How does a small helical protein grip a surface where hydrophobic side chains lie among charges of both signs? It must cover the nonpolar atoms while offering partners to the polar groups it shields from water. That is the problem posed by this site on probable cyclic pyranopterin monophosphate synthase, the target of a 63-residue minibinder. All structures and binding changes here are computational predictions, not observations.

Target sequence: MTDGEKDTAHHAADAAATEDLTHTTGEGEVQMVDVGGKPDSKRRAVATGRIRLRPSTVEAIRADDVDKGDVLATARIGAVQAVKHTWETIPMCHQIPITNVETDIDLADDTATLTVAVETTGTTGCEMEALQGVTTGLTVVWDMVKAAEKDEDGQYPEARIEDVRVVEKQKVRVDRD

Starting binder: MSKEFNELARAYDKQWLSLQKRMDKKREEGDFEKAEEIYEQMDYLISEAWDDLKWVKDQEENQ

Predicted structure:
């Protein structure tokens, strides 16, 4: 957050400002009370990605029995967990106040596509969190279907996670009251 | 993947989706305070799901 102040010595400008902006000019200057001019924003980011699998593996995920729901259920849980803990795995990300996580998994003939939307309120975006949800959620899918994807040598000749990208970012300023 | 693990994951997932549906309805109604309260329940649910799934995996013989 090279953009904001994070330092206590420079935070709020108050601690540091007590030594440099000691004057009490007044009020009529919005410029003097700029510290109150950092409004929170509602922020939303959406990321997507897909895992390419054998068609038979996708059919097994889709099959009408308990195992189908378990792959998607576990992937969603893992994706949401990864979103919540992105600050622990990406060094430049700080913990942010997440207010919504949406997940959607769509099955095609030979892919599962995971879309993760994350919402937060604050001064920083959440697209890294959405990306982490996508990549981890798809890795959970891979882990759960790996026996069906391995060849005789234990390799994965066809499985791949691909097309991971941010598809939406929104910032809406929170109205002041 | 053990049967116990799978059943637990599915049960938590159903709760998550049910809460999400309720939260979405409150957001459509403009009741953002209630929606936030529901998301807090969802956040707690995922923490529980994670802990329970890891515990079940730890109790299984095969690592």
């Amino acid at each position: 957050m090279t953009d904001g102040e994070k330092d206590t010595a420079h935070h709020a400008a108050d601690a540091a400002a007590t030594e440099d902006l000691t004057h009490t000019t007044g009020e009529g200057e919005v410029q003097m009370v700029d510290v109150g001019g950092k409004p929170d924003s509602k922020r939303r980011a959406v990321a997507t990605g897909r895992i390419r699998l054998r068609p038979s593996t996708v059919e097994a995920i889709r099959a009408d029995d308990v195992d189908k729901g378990d792959v998607l259920a576990t992937a969603r849980i893992g994706a949401v967990q990864a979103v919540k803990h992105t600050w622990e795995t990406i060094p430049m990300c700080h913990q942010i106040p997440i207010t919504n996580v949406e997940t959607d998994i769509d099955l095609a003939d030979d892919t599962a596509t995971l879309t993760v939307a994350v919402e937060t309120t604050g001064t920083t975006g959440c697209e890294m969190e959405a990306l982490q949800g996508v990549t981890t959620g798809l890795t959970v899918v891979w882990d759960m279907v790996k026996a069906a994807e391995k060849d005789e040598d234990g390799q994965y000749p066809e499985a791949r996670i691909e097309d991971v990208r941010v598809v939406e970012k929104q910032k809406v300023r929170v109205d002041r009251d | 993947m053990s049967k116990e693990f799978n059943e637990l994951a599915r049960a938590y997932d159903k709760q998550w989706l049910s809460l999400q549906k309720r939260m979405d309805k409150k957001r459509e109604e403009g009741d953002f305070e209630k929606a936030e309260e529901i998301y807090e329940q969802m956040d707690y649910l995922i923490s529980e799901a994670w802990d329970d799934l890891k515990w079940v995996k730890d109790q299984e013989e095969n690592q």

Every mutation is in the binder. Each variant is compared with the parent sequence, meaning the best design so far.

## Variant 1

Q: Binder Q15, on helix 1, has no steady target contact, while Y39, on helix 2, rests against target I98, T99 and N100. Does Q15E/Y39F make the binder less sticky?

A: No, it is predicted to be about equally sticky, and the parent sequence stays. F39 keeps the same partners, suggesting that the hydroxyl is dispensable. E15 remains out of contact, and binder W16 picks up target V101.

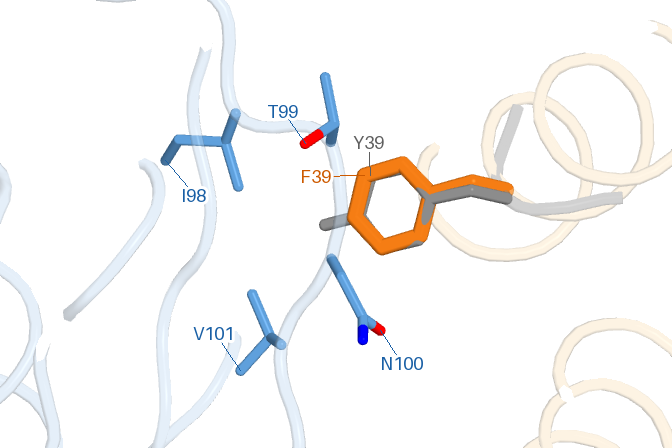
Y39F beside target I98, T99, N100 and V101, with the old side chain gray, the new one orange and target residues blue. These views use one predicted model apiece and draw its polar contacts as dashes; the text counts only contacts that most of the models share.

## Variant 2

Q: Binder R10 forms a salt bridge with target D70, and binder A49 sits against target I77. Is binding tighter, looser or the same with R10K/A49S?

A: Looser, by prediction, so both are dropped. K10 still touches target D70 but bridges to target D64, while S49 only grazes target I77. A polar serine may suit that hydrophobic neighbor poorly, though neither mutation is isolated.

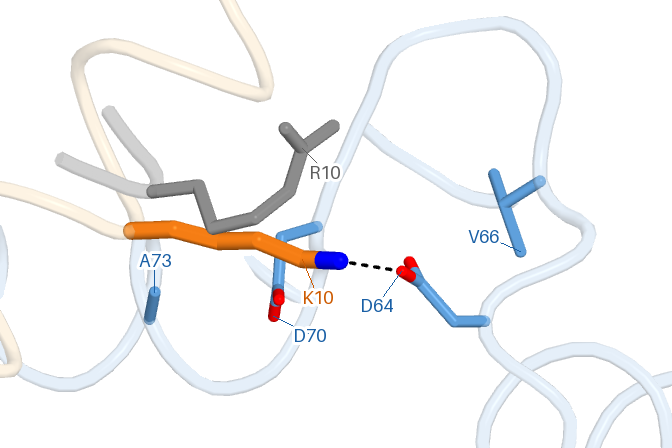
R10K near target D64, V66, D70 and A73.

## Variant 3

Q: Binder M1, M23 and W50 lie against target M144, N100 and Q81, respectively. Is M1Y/M23T/W50Y a gain, a loss or neutral for binding?

A: A predicted loss, and it is not kept. Y1 makes backbone hydrogen bonds with target D67 and K68, Y50 retains target Q81, and T23 scarcely reaches target N100. Shortening position 23 may cost useful packing, but with binder W16 and R27 also gaining contacts, the cause is unclear.

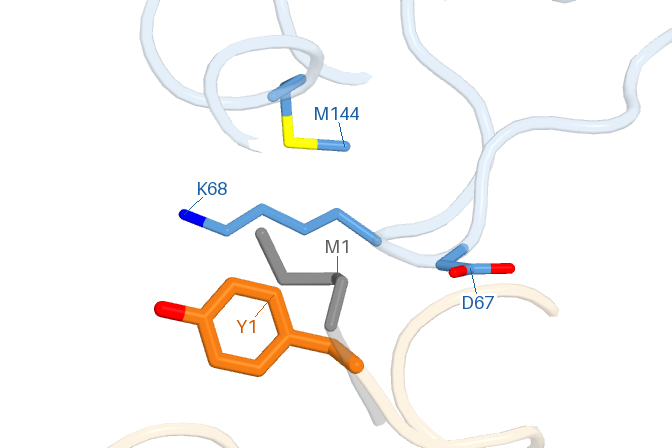
M1Y with target D67, K68 and M144.

## Variant 4

Q: On helix 1, binder N6 touches target D70, and binder R27 pairs with target E119. Does N6T/R27H qualify as an improvement?

A: It doesn't; predicted binding goes down. The binder shifts, T6 meets target G69, and H27 has no stable partner. Histidine is shorter than arginine and mostly uncharged, so the lost salt bridge is a plausible cause.

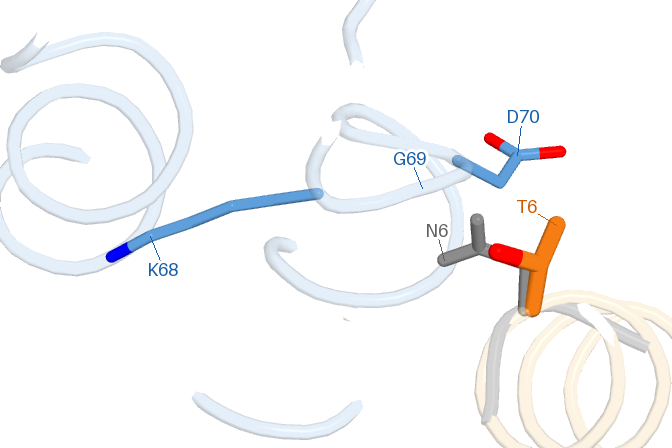
N6T near target K68, G69 and D70, with the old binder overlaid on the new pose.

## Variant 5

Q: Binder N6 and R10 both contact target D70, the arginine through a salt bridge. What happens to binding with N6H/R10W?

A: Computed binding stays roughly put, and the parent sequence stands. H6 still meets target D70, while W10 leans on target K68. Either the salt bridge matters little or the new packing offsets its loss.

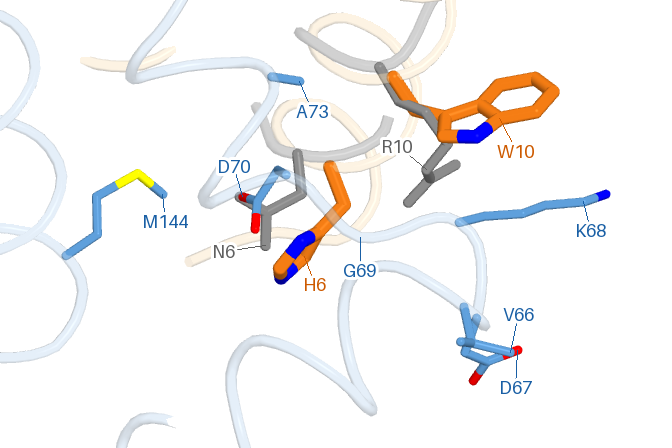
N6H/R10W with target residues including K68 and D70.

## Variant 6

Q: On helix 2, binder D43 makes a salt bridge and a backbone hydrogen bond to target K84, which also hydrogen-bonds with binder S47. Is the D43S/S47D variant less sticky?

A: No, it is modelled as about equally sticky and is not adopted. S43 hydrogen-bonds to target K84 while D47 takes over the salt bridge. The lysine seems to accept an acid from either helical turn.

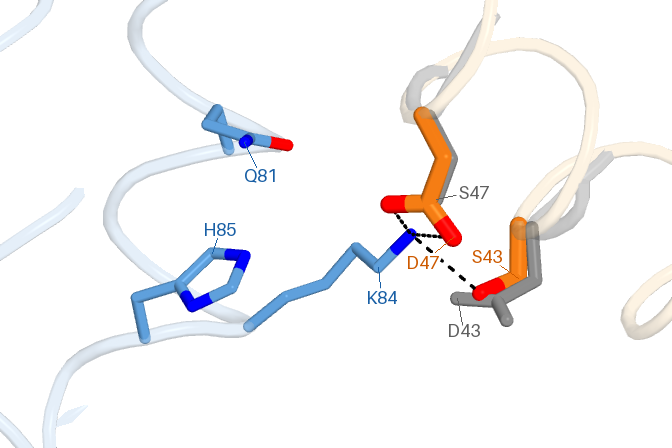
D43S/S47D facing target Q81, K84 and H85.

## Variant 7

Q: Binder A9 grazes target A73, T74 and I77. Binder D13 touches target A73 and bridges to target R76, and binder A49 meets target I77. What is the verdict on A9L/D13E/A49I: tighter, looser or the same?

A: Far looser in the prediction, with no reliable bound structure to inspect. All three side chains grow, so crowding where the helices approach closely is a reasonable guess.

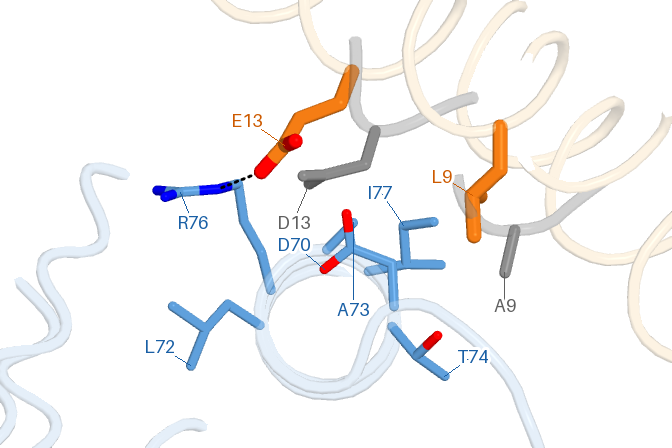
A9L/D13E near target A73, T74, R76 and I77.

## Variant 8

Q: Binder Y39 covers target I98, T99 and N100, and binder D43 pairs with target K84. Which label fits Y39F/D43S: gain, loss or neutral?

A: Neutral, as computed, so neither is kept. F39 holds those contacts and adds target V101, while S43 hydrogen-bonds to target K84 without a salt bridge. An uncharged polar partner may suffice there, perhaps helped by the ring's extra packing.

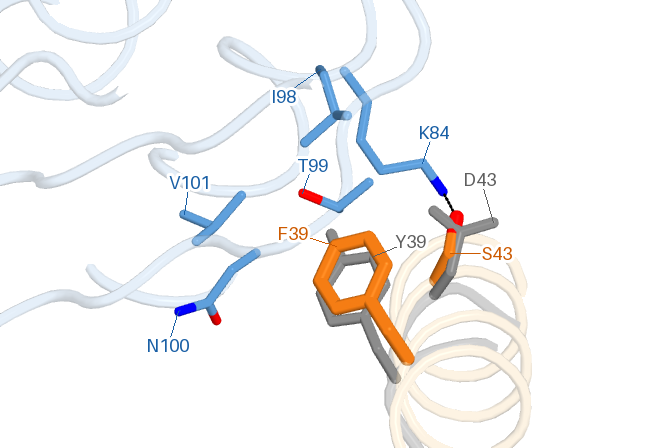
Y39F/D43S with target K84 and I98 through V101.

## Variant 9

Q: Binder M1 touches target M144, binder N6 touches target D70, and binder Y39 spans target I98 through N100. Does M1L/N6Y/Y39S earn a place by improving binding?

A: It doesn't; predicted binding falls sharply. L1 loses contact, Y6 meets target D70 and M144, and S39 hydrogen-bonds to the backbone of target T99. Target K84 loses hydrogen bonds to binder D43 and S47, though binder I46 now touches it. Removing the ring at 39 may unsettle this part of helix 2, but the other mutations could contribute.

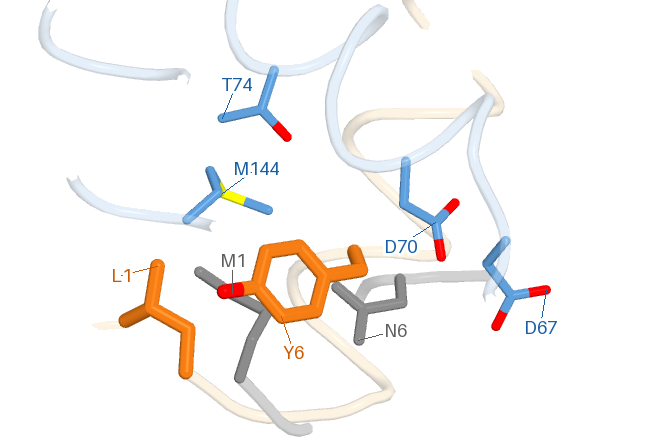
M1L/N6Y near target D67, D70, T74 and M144.

## Variant 10

Q: Binder W16 lies across target R76 and V80, and binder R27 bridges to target E119. How does binding respond to W16H/R27S?

A: It is predicted to decrease greatly, and no dependable complex emerges. Histidine offers less nonpolar surface, and serine cannot form the salt bridge, so either change could be responsible.

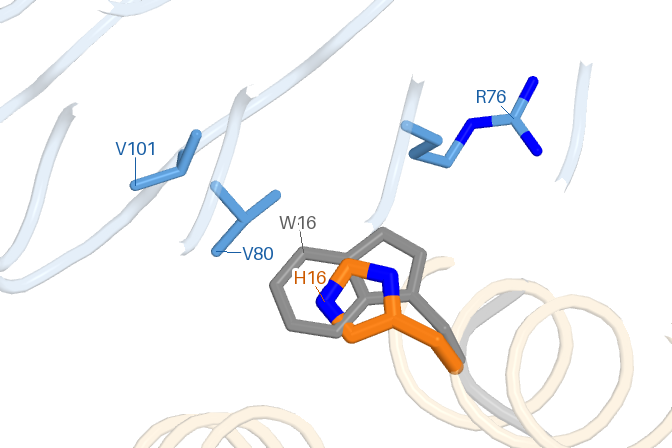
W16H overlaid on the earlier design's pose, with target R76, V80 and V101.

## Variant 11

Q: Binder R10 and D43 form salt bridges with target D70 and K84, respectively, and binder W50 covers target Q81. Does R10K/D43P/W50A make the binder less sticky?

A: Yes, far less sticky by prediction, and its placement becomes uncertain. Proline may distort helix 2, while alanine removes a broad packing surface. Their effects cannot be separated from each other or from R10K.

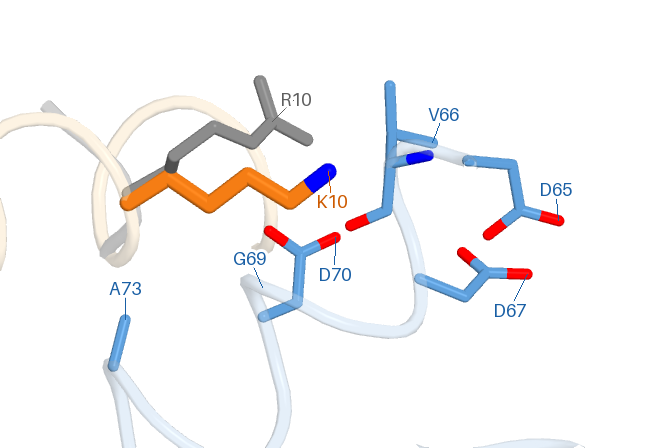
R10K overlaid on the earlier design's pose, near target D65, D67 and D70.

## Variant 12

Q: Binder Q20 brushes target V101, E102 and T103, binder M23 meets target N100, and binder S47 hydrogen-bonds to target K84. Is Q20K/M23F/S47D tighter, looser or the same?

A: Tighter, as modelled, and it becomes the parent sequence. K20 hydrogen-bonds to target N100 and lies against target E102, F23 covers target N100, and D47 bridges to target K84. The close approach of binder D24 to the similarly charged target E102 disappears. Better charge matching probably helps, although the credit belongs to the set.

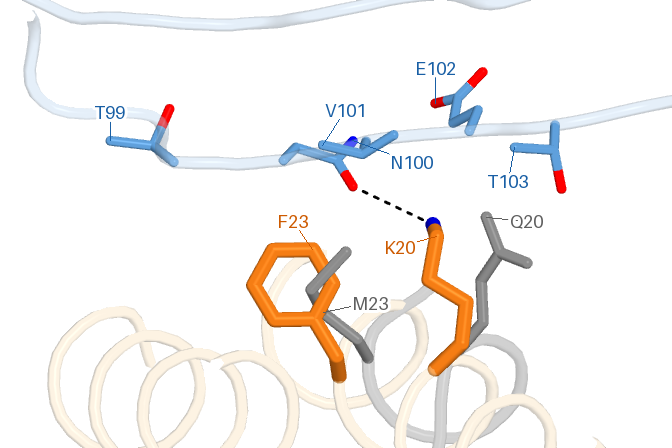
Q20K/M23F alongside target T99 through T103.

## Variant 13

Q: Binder D13 and D43 pair with target R76 and K84, respectively, and binder W16 covers target R76 and V80. Is D13W/W16L/D43G a gain, a loss or neutral?

A: A large predicted loss, without a trustworthy bound arrangement. Possible causes include removing acids that face positive charges, losing the ring at 16, and loosening helix 2 with glycine.

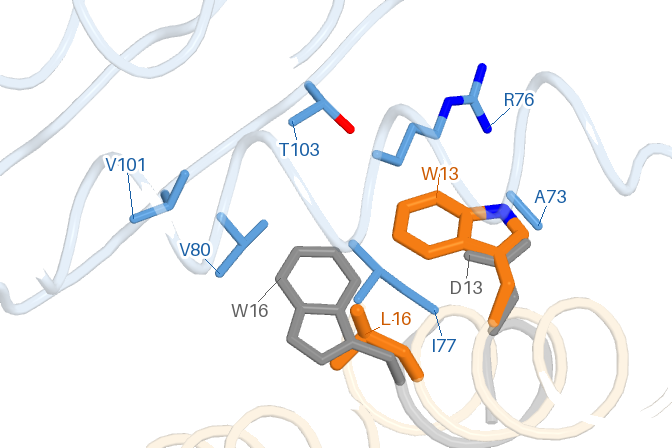
D13W/W16L near target A73, R76, I77 and V80.

## Variant 14

Q: Binder F5 rests on target T74, while binder R27 bridges to target E119 but sits near the positive target K42. Does F5Y/R27I count as an improvement?

A: It doesn't; computed binding goes down. Y5 only skims target T74 and M144, and I27 makes no lasting contact. The salt bridge may be worth more than relief from the nearby like charge, though poorer packing at 5 could also matter.

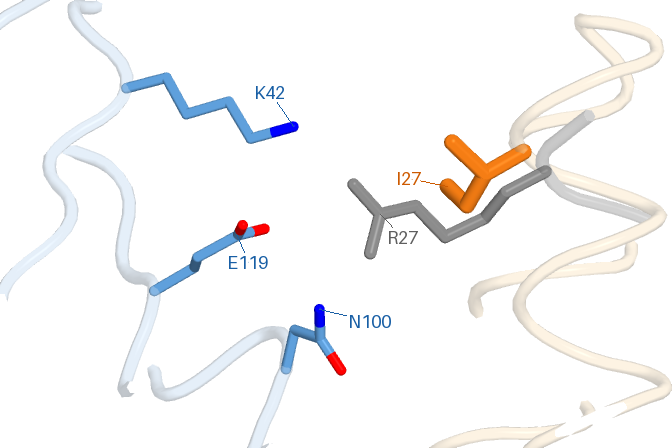
R27I with target K42, N100 and E119.

## Variant 15

Q: Binder L17 lies along target R76, and binder I46 nestles among target I77, V80 and Q81. What does L17E/I46Y do to binding?

A: Predicted binding decreases steeply. E17 hardly touches target R76 despite their opposite charges, and Y46 keeps target I77 and V80 but loses Q81, which now hydrogen-bonds to binder D47. Binder W16 loses target V80, and binder K20 loses target N100 and E102. These scattered losses suggest that the bulky tyrosine may disturb the fit, though L17E could share the blame.

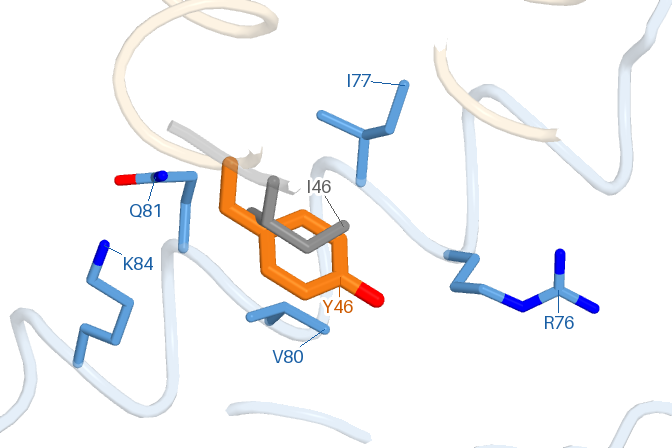
I46Y facing target R76, I77, V80, Q81 and K84.

## Variant 16

Q: Binder M1, in the N-terminal loop, now has no steady partner, and binder W16 covers target R76 and V80. Is the binder less sticky with M1A/W16Y?

A: No, it is predicted to be stickier, and both mutations join the parent sequence. A1 lightly touches target M144, and Y16 keeps target R76 and V80. The smaller ring may fit better, but these similar contacts do not reveal which mutation helps.

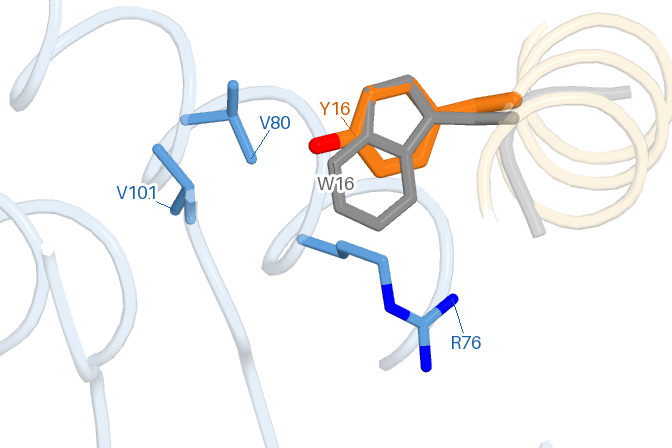
W16Y beside target R76, V80 and V101.

## Variant 17

Q: On helix 2, binder W50 rests on target Q81, while binder K54 has no regular target contact. What is the verdict on W50Y/K54V: tighter, looser or the same?

A: Tighter, by computation, and both are carried forward. Y50 still meets target Q81 and V54 stays out of contact, so the contacts do not explain the gain. W50Y also appears in variant 3, a predicted loss, which shows why a mutation is hard to judge from one combination.

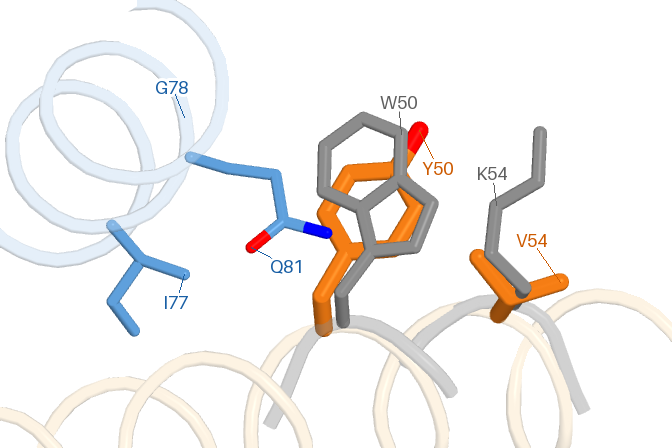
W50Y/K54V with target I77, G78 and Q81.

## Variant 18

Q: Binder A9 skims target D70, A73, T74 and I77, binder D43 pairs with target K84, and binder Y50 covers target Q81. Is A9W/D43Y/Y50S a gain, a loss or neutral?

A: A heavy predicted loss, and the binder cannot be placed reliably. As in variant 7, a larger residue at 9 may not fit, although an acid at 43 and a ring at 50 vanish too.

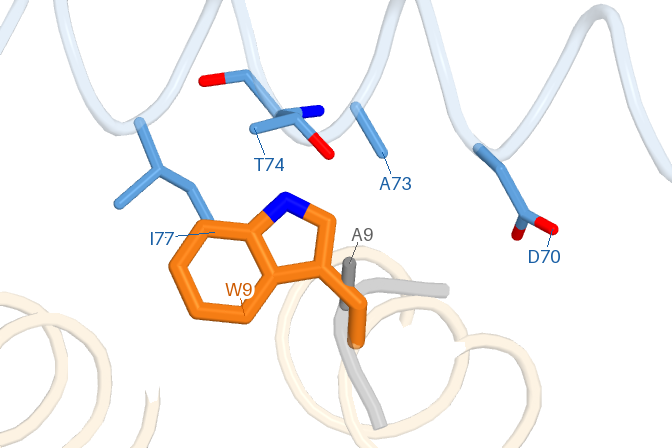
A9W near target D70, A73, T74 and I77.

## Variant 19

Q: Binder E7, on helix 1, and E48, on helix 2, make no steady target contacts. Does E7D/E48K qualify as an improvement?

A: It doesn't; predicted binding is essentially flat. Neither new side chain engages the target, which probably explains why even a charge reversal is tolerated.

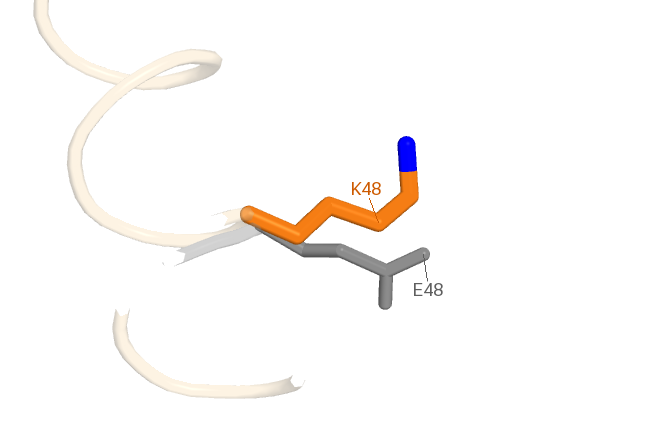
E48K, with no target residue close enough to draw.

## What this target wants

The best design is variant 17: ASKEFNELARAYDKQYLSLKKRFDKKREEGDFEKAEEIYEQMDYLIDEAYDDLVWVKDQEENQ

It carries M1A/W16Y/Q20K/M23F/S47D/W50Y/K54V and is predicted to bind far better than the starting binder, with a confidently modelled interface.

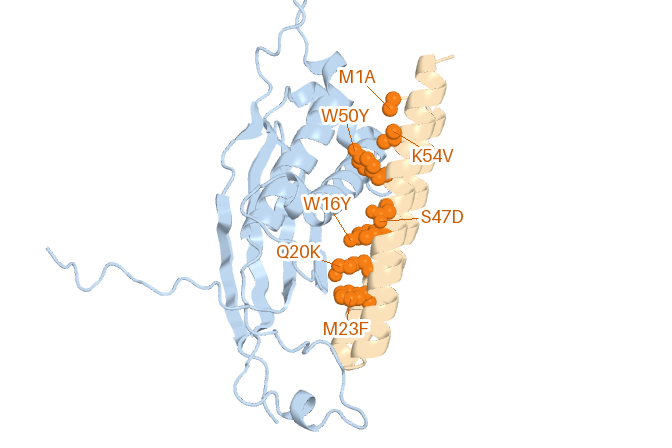
The final complex, with the target pale blue, the binder pale orange and side chains that differ from the start as orange spheres.

The predictions favor close packing on the target helix bearing A73, T74, R76, I77, V80 and Q81. In the binder, that means small residues at 9 and 49, aliphatic ones at 17, 46 and the unvaried 53, phenylalanine at 5, and tyrosines at 16 and 50. Rings at binder 23 and 39 cover target I98 through N100, with either tyrosine or phenylalanine serving at 39.

Around this core, the predictions favor complementary charges: binder D13 for target R76, binder K20 near target N100 and E102, binder R27 for target E119, and binder D43 and D47 for target K84. Serine is tolerated at 43, and binder positions 6 and 10, near target D70, accept some variation.

Because the mutations come in groups, each positional preference is an inference. The predicted losses argue against adding bulk at 9, 46 or 49, stripping the rings from 16, 39 or 50, removing the charges at 13 or 27, and putting proline or glycine into helix 2 at 43.